Client: My starting design is a 63-residue minibinder against a substrate-binding domain-containing protein from Paenibacillus.

Target: MGLKLHLSPTMNPIKIGATPELFTENILPHLSGLKLDTTTYFGDAEQLLELLKEERVDLILTNQRFLTPGIEYVRLMEESFVIVAPMETAVPDFMLLKEKERWLSEQKWISYGLELPIIRRYWKEFFKKGPLINPAHVIPSMDLILKAVEEGAGMSLLPTHILKHQHGTNPRWKIIFEDLKVHNEIFIGFKSKHKHVLVINEFIQRVSEDVRDEPRDVHLASNSH

Starting design: MLTLEEAIEMFRLQMEDLLEAYQDFVEENEGSDSEETQEERRRFGRVYRRFTDNFVRNVRAAL

Predicted complex (target, then binder):
């Protein structure tokens, strides 16, 4: 029985670019069932785009699309951000939207970045203006921000998927104004010339599945029929 | 501690946000003397002072 030739591109291991947060939520839960070898490169959105353009990664996971010739994106899922505050925070009842904005502006805020990236979107979406806030702390890690909220250092906007990982604990944080959520879409970006590469499509299919479901068979390029 | 460039860029963004909000406030409240309008005017004053005081502090720390 002779060996069969595989004509698939050399994407073994498949090289993945992501932020640590997006990797943790969207890729890490699927690794145990994945029948592909992987190598991961962490970076911010601009760094990851450059790696993809240079073909130093095969795909990127991002919440920012940059319109770039030869790069395509598929939507993977939506993430939601909610305000998380220390458990003991006294939140007024019966607040008009304008009163909520004023009260929120007077609180201690922990931001992911100096430019208030998620906080700015929250203000623009619900209050139609930029945030009139000095951040008390800037911490470029959403997991560490949650720990700082638990310690009473301030409130922040955090993705709901991080909050799920607190199952079975007695949390020292709470969600406030839960009806006011900021949404991001999460995308997988790849070179257009690789749109039909089997490994790319099988990776996308695998990470799109619910982590609680059993992994489905991944049809990798193989010599079996 | 912020670098000088970080302090300058943060202040620039804050002042753009403040100016935009103030311009909207003036347009929305043209001719109003309500207690709500007067309180909002005082709030803009407090925000301006807070942003400028923080900027001075951040620049001094960076030098």
């Amino acid at each position: 029985m002779g060996l069969k030739l595989h004509l698939s591109p050399t994407m073994n291991p498949i090289k993945i670019g992501a932020t640590p947060e997006l990797f943790t939520e969207n890729i890490l839960p699927h690794l145990s069932g994945l029948k592909l070898d992987t190598t991961t490169y962490f970076g911010d959105a601009e760094q990851l785009l450059e790696l993809l353009k240079e073909e130093r990664v095969d795909l990127i996971l991002t919440n920012q699309r940059f319109l770039t010739p030869g790069i395509e994106y598929v939507r993977l899922m939506e993430e939601s951000f909610v305000i998380v505050a220390p458990m003991e925070t006294a939140v007024p009842d019966f607040m008009l939207l304008k009163e909520k904005e004023r009260w929120l502006s007077e609180q201690k805020w922990i931001s992911y970045g100096l430019e208030l990236p998620i906080i700015r979107r929250y203000w623009k979406e619900f209050f139609k203006k930029g945030p009139l806030i000095n951040p008390a702390h800037v911490i470029p890690s959403m997991d560490l921000i949650l720990k700082a909220v638990e310690e009473g250092a301030g409130m922040s906007l955090l993705p709901t998927h991080i909050l799920k990982h607190q199952h079975g604990t007695n949390p020292r944080w709470k969600i406030i104004f839960e009806d006011l959520k900021v949404h991001n879409e999460i995308f997988i970006g790849f070179k257009s010339k690789h749109k039909h590469v089997l490994v790319i499509n099988e990776f996308i299919q695998r990470v799109s599945e619910d982590v609680r479901d059993e992994p489905r068979d991944v049809h990798l390029a193989s010599n079996s029929h | 501690m912020l670098t000088l460039e970080e302090a300058i860029e943060m202040f620039r963004l804050q002042m753009e946000d403040l100016l935009e909000a103030y311009q909207d406030f003036v347009e929305e409240n043209e001719g109003s003397d309500s207690e709500e309008t007067q309180e909002e005017r005082r709030r803009f004053g407090r925000v301006y002072r807070r942003f400028t005081d923080n900027f001075v502090r951040n620049v001094r720390a960076a030098l």

How does the binder sit?

Consultant: Its two helices lie across the target's loop from K129 to N134. Binder residues L18, A21, F44, V47 and F51 gather around the target's L132, while Q14 and N54 hydrogen-bond to the target's N134. The binder's N-terminal stretch meets target L114 and E115, and its D17, E20, E36 and E40 form salt bridges with target R120, K124, K98 and R102, respectively. Throughout, positions up to 63 are the binder's and higher ones the target's. All structures and binding changes here are computed, not measured.

Client: What is the net effect of D17P, L18E, V47L and F51R together?

Consultant: A large predicted loss in binding. In the working design, meaning the best so far, D17 pairs with target R120, and the other three residues touch L132. The mutant has no reliable pose, so its contacts are unknown. Proline may disrupt the first helix, and the new charges probably suit a leucine neighbour poorly, but no edit can be singled out.

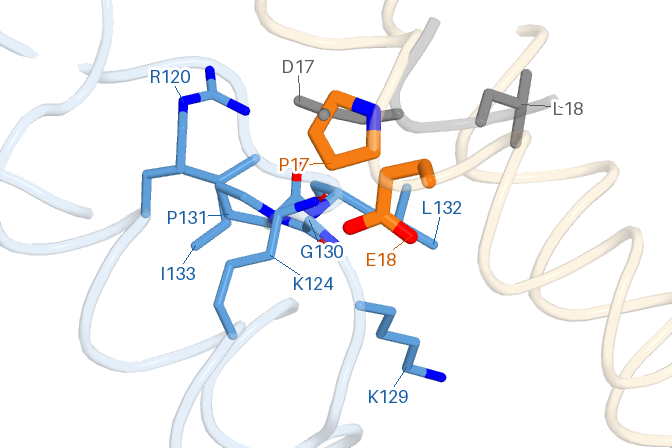
D17P and L18E are laid onto the earlier pose near target R120, G130 and L132, with old side chains gray, new ones orange and target residues blue. In every panel, a dashed line is a polar contact in that particular model; some don't hold up in repeat predictions, and the text doesn't count them.

Client: Is F51V alone an improvement over the working design?

Consultant: No, it's a predicted step backward. F51 rests against target L132, I133 and N134, whereas valine makes no lasting contact. Binder R50 picks up a contact with N134, but that doesn't make up the difference. Both side chains are hydrophobic, so the ring's size and reach seem to matter.

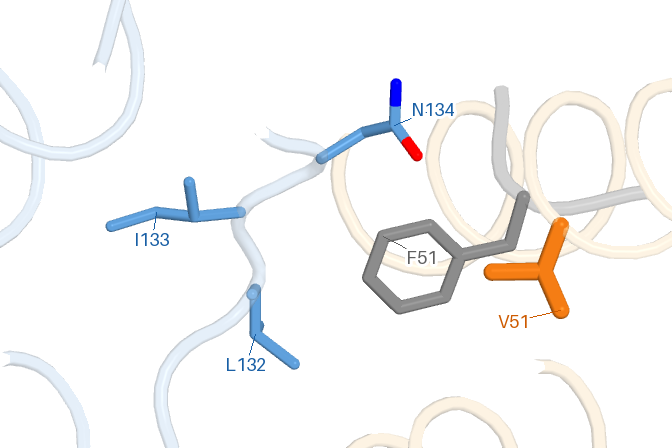
F51V is shown with target L132, I133 and N134.

Client: Does the E28K mutant retain less affinity?

Consultant: No, its predicted affinity is about the same. This first-helix position has no stable contact with the target as either glutamate or lysine, which probably explains why reversing the charge matters so little. The edit isn't kept.

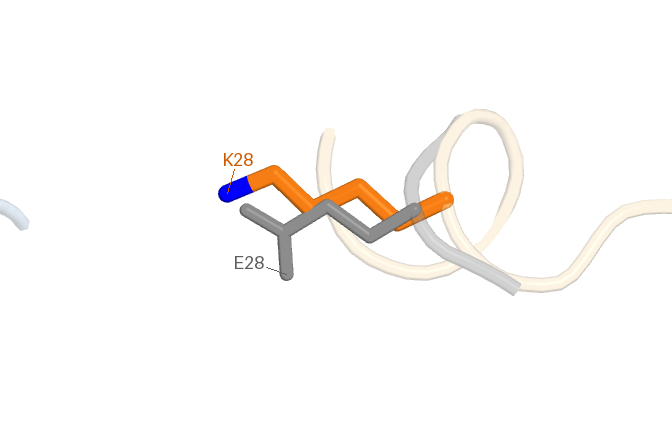
E28K is shown with no target residue near enough to draw.

Client: Would L2F, L18K and E36D strengthen the binder's grip?

Consultant: No, the modelled grip is far weaker. L2 normally touches target L114, L18 lies against L132, and E36 pairs with K98. The mutant can't be placed with confidence. Putting a charge at position 18 beside the target's leucine is a plausible cause, though the other edits may contribute.

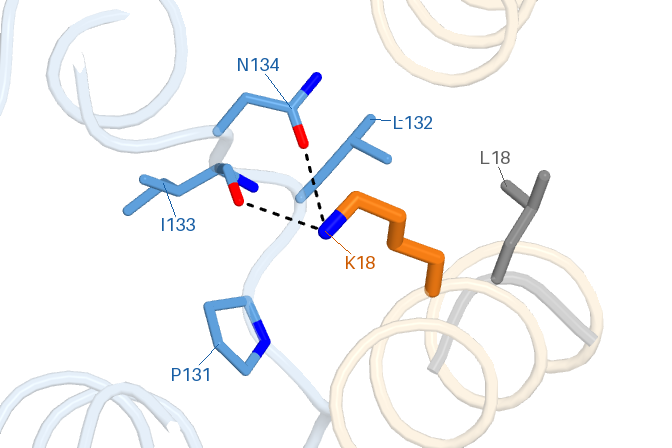
L18K is shown with target P131, L132, I133 and N134.

Client: Any binding penalty from L13F, E36Q, E39D and E40F?

Consultant: Yes, a penalty is predicted. Beforehand, L13 contacts target E115, E36 and E40 bridge to K98 and R102, and E39 just grazes R102. The mutant's pose is uncertain. Removing two negative charges from the second helix could cost it attraction to those basic target residues.

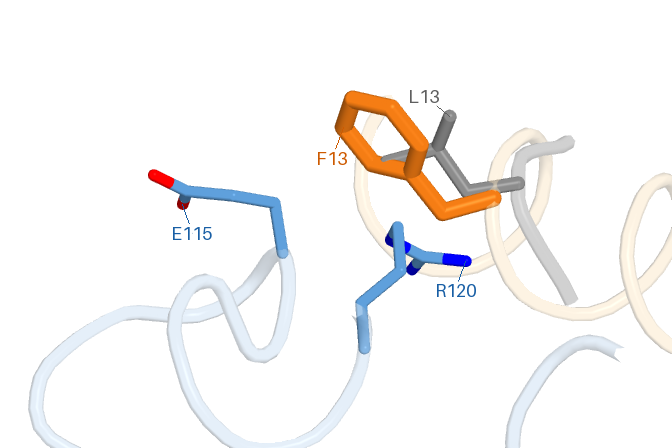
L13F is shown with target E115 and R120.

Client: True or false: the mutant with L13I, D17Y, E36D and F51N binds less tightly than the working design.

Consultant: True, it's expected to bind less tightly. The original residues meet target E115, R120, K98 and the L132 loop, respectively, and no dependable pose shows what replaces those contacts. Tyrosine lacks D17's charge and asparagine lacks F51's broad nonpolar face, so either could be responsible.

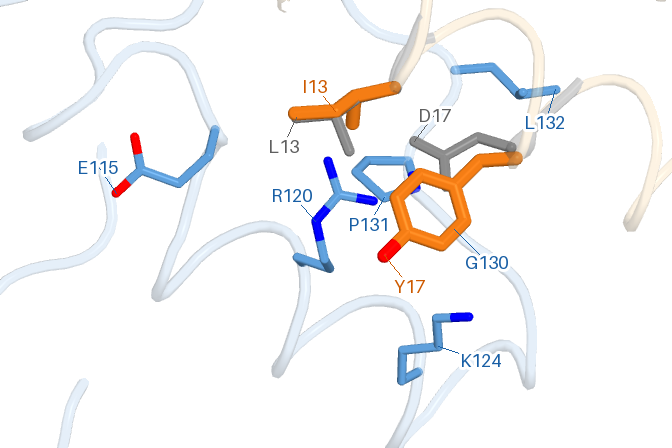
D17Y and L13I are laid onto the earlier pose near target E115, R120 and G130.

Client: What is the net effect of L2W, D17V, R43M and F51Q?

Consultant: A large net loss in computed binding. L2's contact with target L114 and R43's links to E101 and S105 are at stake, along with D17's salt bridge and F51's packing. The new contacts are unresolved, although valine can't pair with R120 and glutamine is probably a poor substitute for the ring.

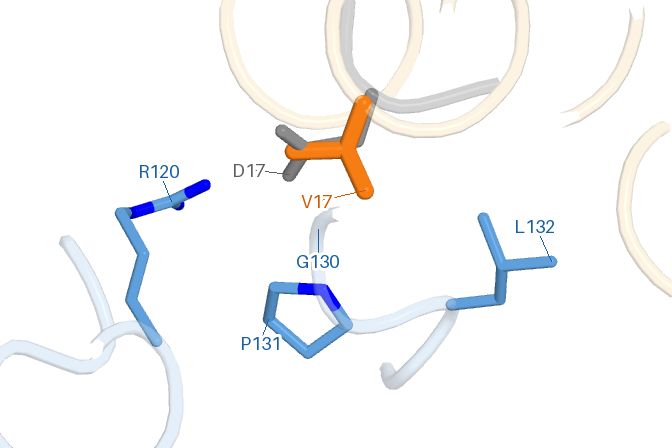
D17V is laid onto the earlier pose near target R120, G130, P131 and L132.

Client: Do L2S, R43K, F51G and N54Q improve on the working design?

Consultant: No, the prediction is a long step backward, with no trustworthy pose. These positions originally reach target L114, E101, S105 and the stretch from L132 to N134. Glycine removes F51's side chain and tends to loosen helices, making it a suspect. Even the conservative R43K and N54Q could upset polar contacts by changing their reach.

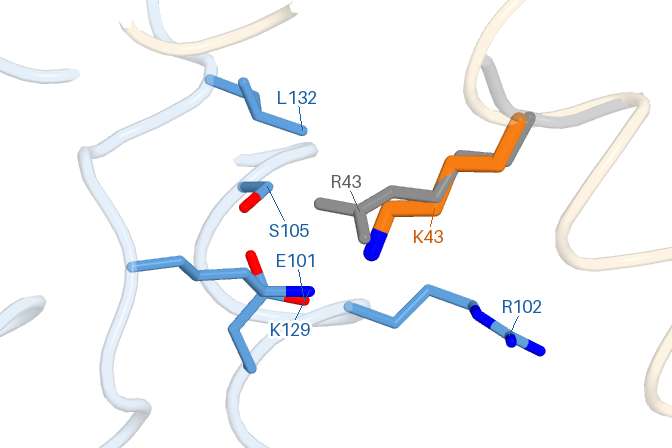
R43K is laid onto the earlier pose near target E101, R102, S105 and K129.

Client: Does the mutant with E6Y, Q14N, D17N and R50I retain less affinity?

Consultant: Yes, it's predicted to retain less. Y6 loses the contact with target L114, and the shorter N14 loses the hydrogen bond to N134. N17 still touches G130 but has no bridge to R120, and I50 trades a hydrogen bond to the L132 backbone for packing against N134. The binder's L13, E20 and R43 also lose their links to E115, K124 and S105. The cost may be spread across this thinner polar network.

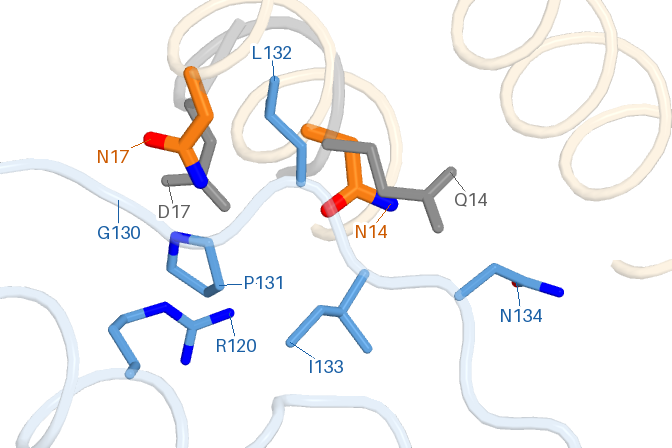
D17N and Q14N are shown with target R120, G130 and N134.

Client: Would E9F strengthen the grip?

Consultant: Yes, it strengthens predicted binding. E9, in the first helix, has no persistent target contact, while phenylalanine settles against target E115. The ring probably covers the nonpolar part of that side chain, and removing a negative charge near E115 may help too. This mutant becomes the working design.

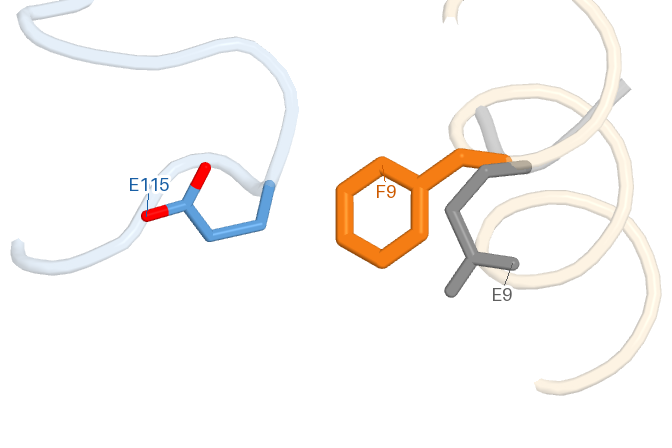
E9F is shown with target E115.

Client: Any penalty from adding L2Y, L13Y and A21Y?

Consultant: Yes, a heavy predicted penalty. Each tyrosine finds the target: Y2 keeps L114, Y13 adds R120 to E115, and Y21 presses on K129 and L132, which alanine only brushes. However, binder Q14 and N54 lose contacts with N134, and L18 loses L132. The added bulk may prop the binder away from the central loop.

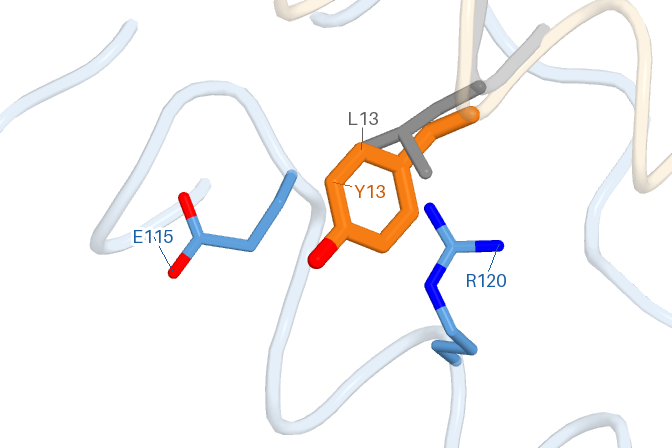
L13Y is shown with target E115 and R120.

Client: True or false: F9V, M10L and R50K make the binder hold less tightly.

Consultant: True, modelled binding is weaker. V9 gives up the ring's contact with target E115. M10 packs against P135, whereas L10 only skims L114 and N134. Position 50 makes glancing contacts before and after. Lost packing along the first helix is a reasonable explanation, though these edits aren't separated.

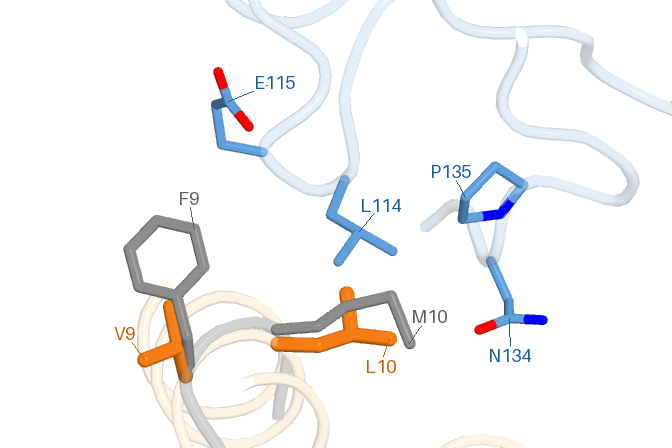
M10L and F9V are shown with target L114, E115, N134 and P135.

Client: What is the net effect of D17N by itself?

Consultant: A large loss in predicted binding. Asparagine keeps the contact with target G130, and both touches P131 and hydrogen-bonds to its backbone. Binder R43 also gains packing against R102. Yet the salt bridge to R120 is gone. Since aspartate and asparagine are nearly the same size, the charge appears to be what counts. The working design still carries only E9F.

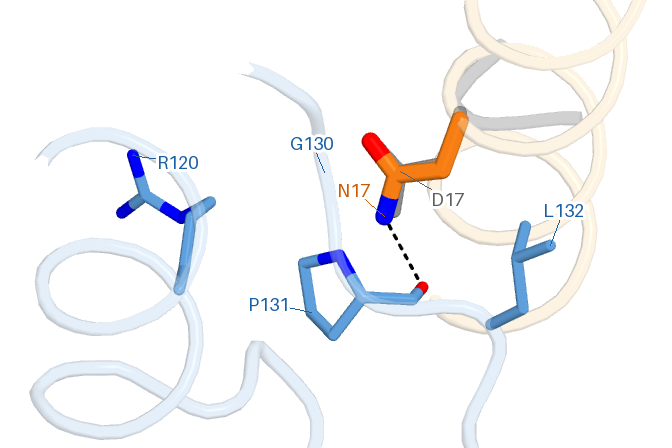
D17N is shown with target R120, G130, P131 and L132.

Client: Is the mutant with E20W, R43Y, D53R and N58R an improvement?

Consultant: Yes, a predicted improvement. W20 exchanges a salt bridge with target K124 for packing along K128, K129 and G130. Y43 gives up arginine's links to E101 and S105 and lies against R102, possibly relieving repulsion from R102 and K129. R58 adds a hydrogen bond to N134, while position 53 has no regular partner either way.

Elsewhere, binder F44 gains contact with L132, N54 loses its packing against N134, and R46 comes near the like-charged R102. The credit can't be divided, and all four edits enter the working design.

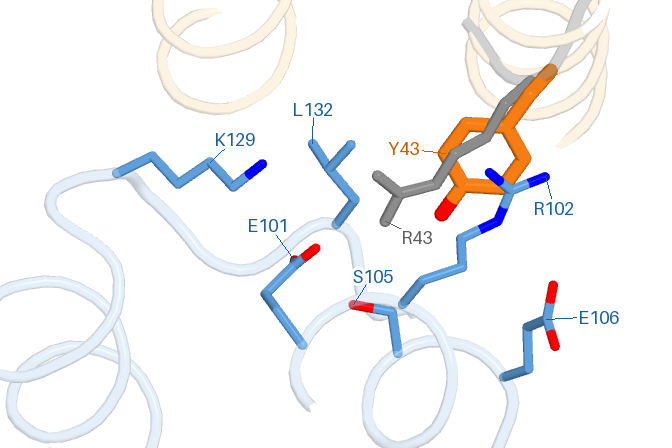
R43Y is shown with target E101, R102, S105 and K129.

Client: Does the mutant with E6L, L13F and R50V retain less affinity?

Consultant: Yes, far less by prediction. L6 still touches target L114, but binder L2 no longer does, and position 13 shifts from E115 to R120. V50 and N54 gain packing against N134, while R50's hydrogen bond to the L132 backbone disappears. That missing bond could matter, or F13 could disturb R120, the partner of D17.

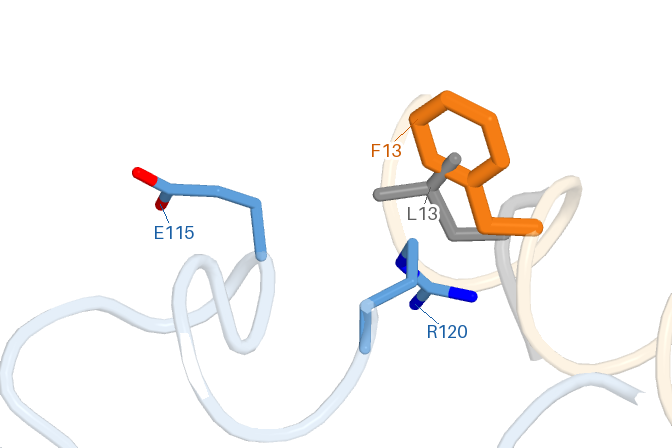
L13F is shown with target E115 and R120.

Client: Would E5A, W20Y and E39D strengthen the grip?

Consultant: Yes, the computed grip is stronger. D39 forms a salt bridge with target R102, where E39 has no consistent contact. Position 5 stays off the interface, and Y20 loses tryptophan's packing along K128 to G130. The shorter acid may be better placed for R102, but that edit isn't isolated, and it also appears in the earlier mutant with E40F that is predicted weaker. All three edits are carried forward.

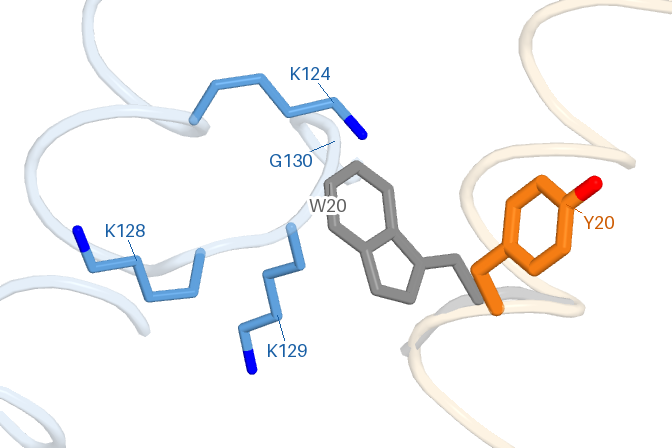
W20Y is shown with target K124, K128, K129 and G130.

Client: Any binding penalty from F44Y?

Consultant: None predicted, and no bonus either. Both rings reach from the second helix to target L132, and the added hydroxyl gains no evident partner. The working design keeps F44.

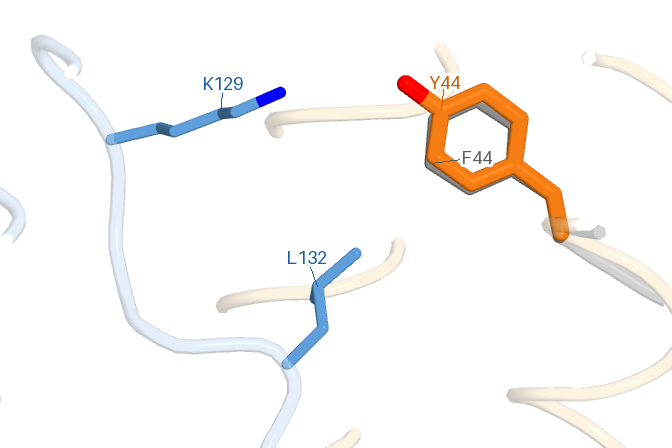
F44Y is shown with target K129 and L132.

Client: Which design comes out best overall?

Consultant: The one carrying E5A, E9F, E20Y, E39D, R43Y, D53R and N58R. Its predicted binding is far better than the starting design's, and its interface is modelled with confidence.

Final design: MLTLAEAIFMFRLQMEDLLYAYQDFVEENEGSDSEETQDERRYFGRVYRRFTRNFVRRVRAAL

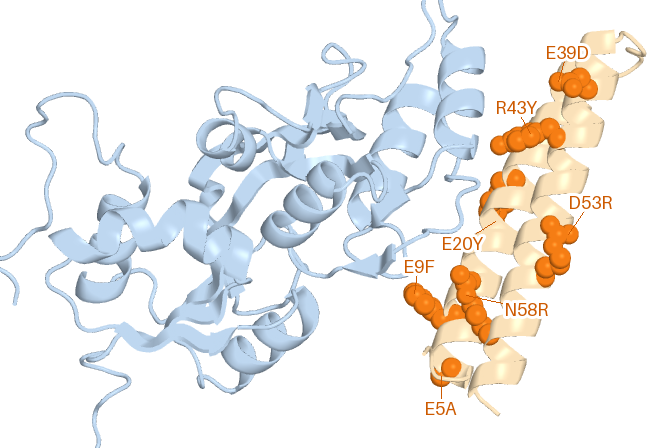
The whole final complex is shown with the target pale blue, the binder pale orange and side chains that differ from the start as orange spheres.

Client: So what does this target want from a binder?

Consultant: The predictions favor a hydrophobic cluster around target L132, made of binder L18, A21, F51 and either phenylalanine or tyrosine at 44. Single edits give the clearest support for a large ring at 51, a negative charge at 17 facing target R120, and phenylalanine at 9 against E115.

With less certainty, they favor acids at 39 and 40 and a neutral aromatic at 43 around target R102. The best design also has Q14, N54 and R58 hydrogen-bonding to target N134, R50 bonding to the L132 backbone, and M10 and L13 packing near L114 and E115.

They argue against neutralizing D17 or shrinking F51. From combined edits, they also suggest avoiding a charge at 18 and bulky rings at 13 and 21. New contacts seem to help most when the hold on target L132, N134 and R120 is preserved.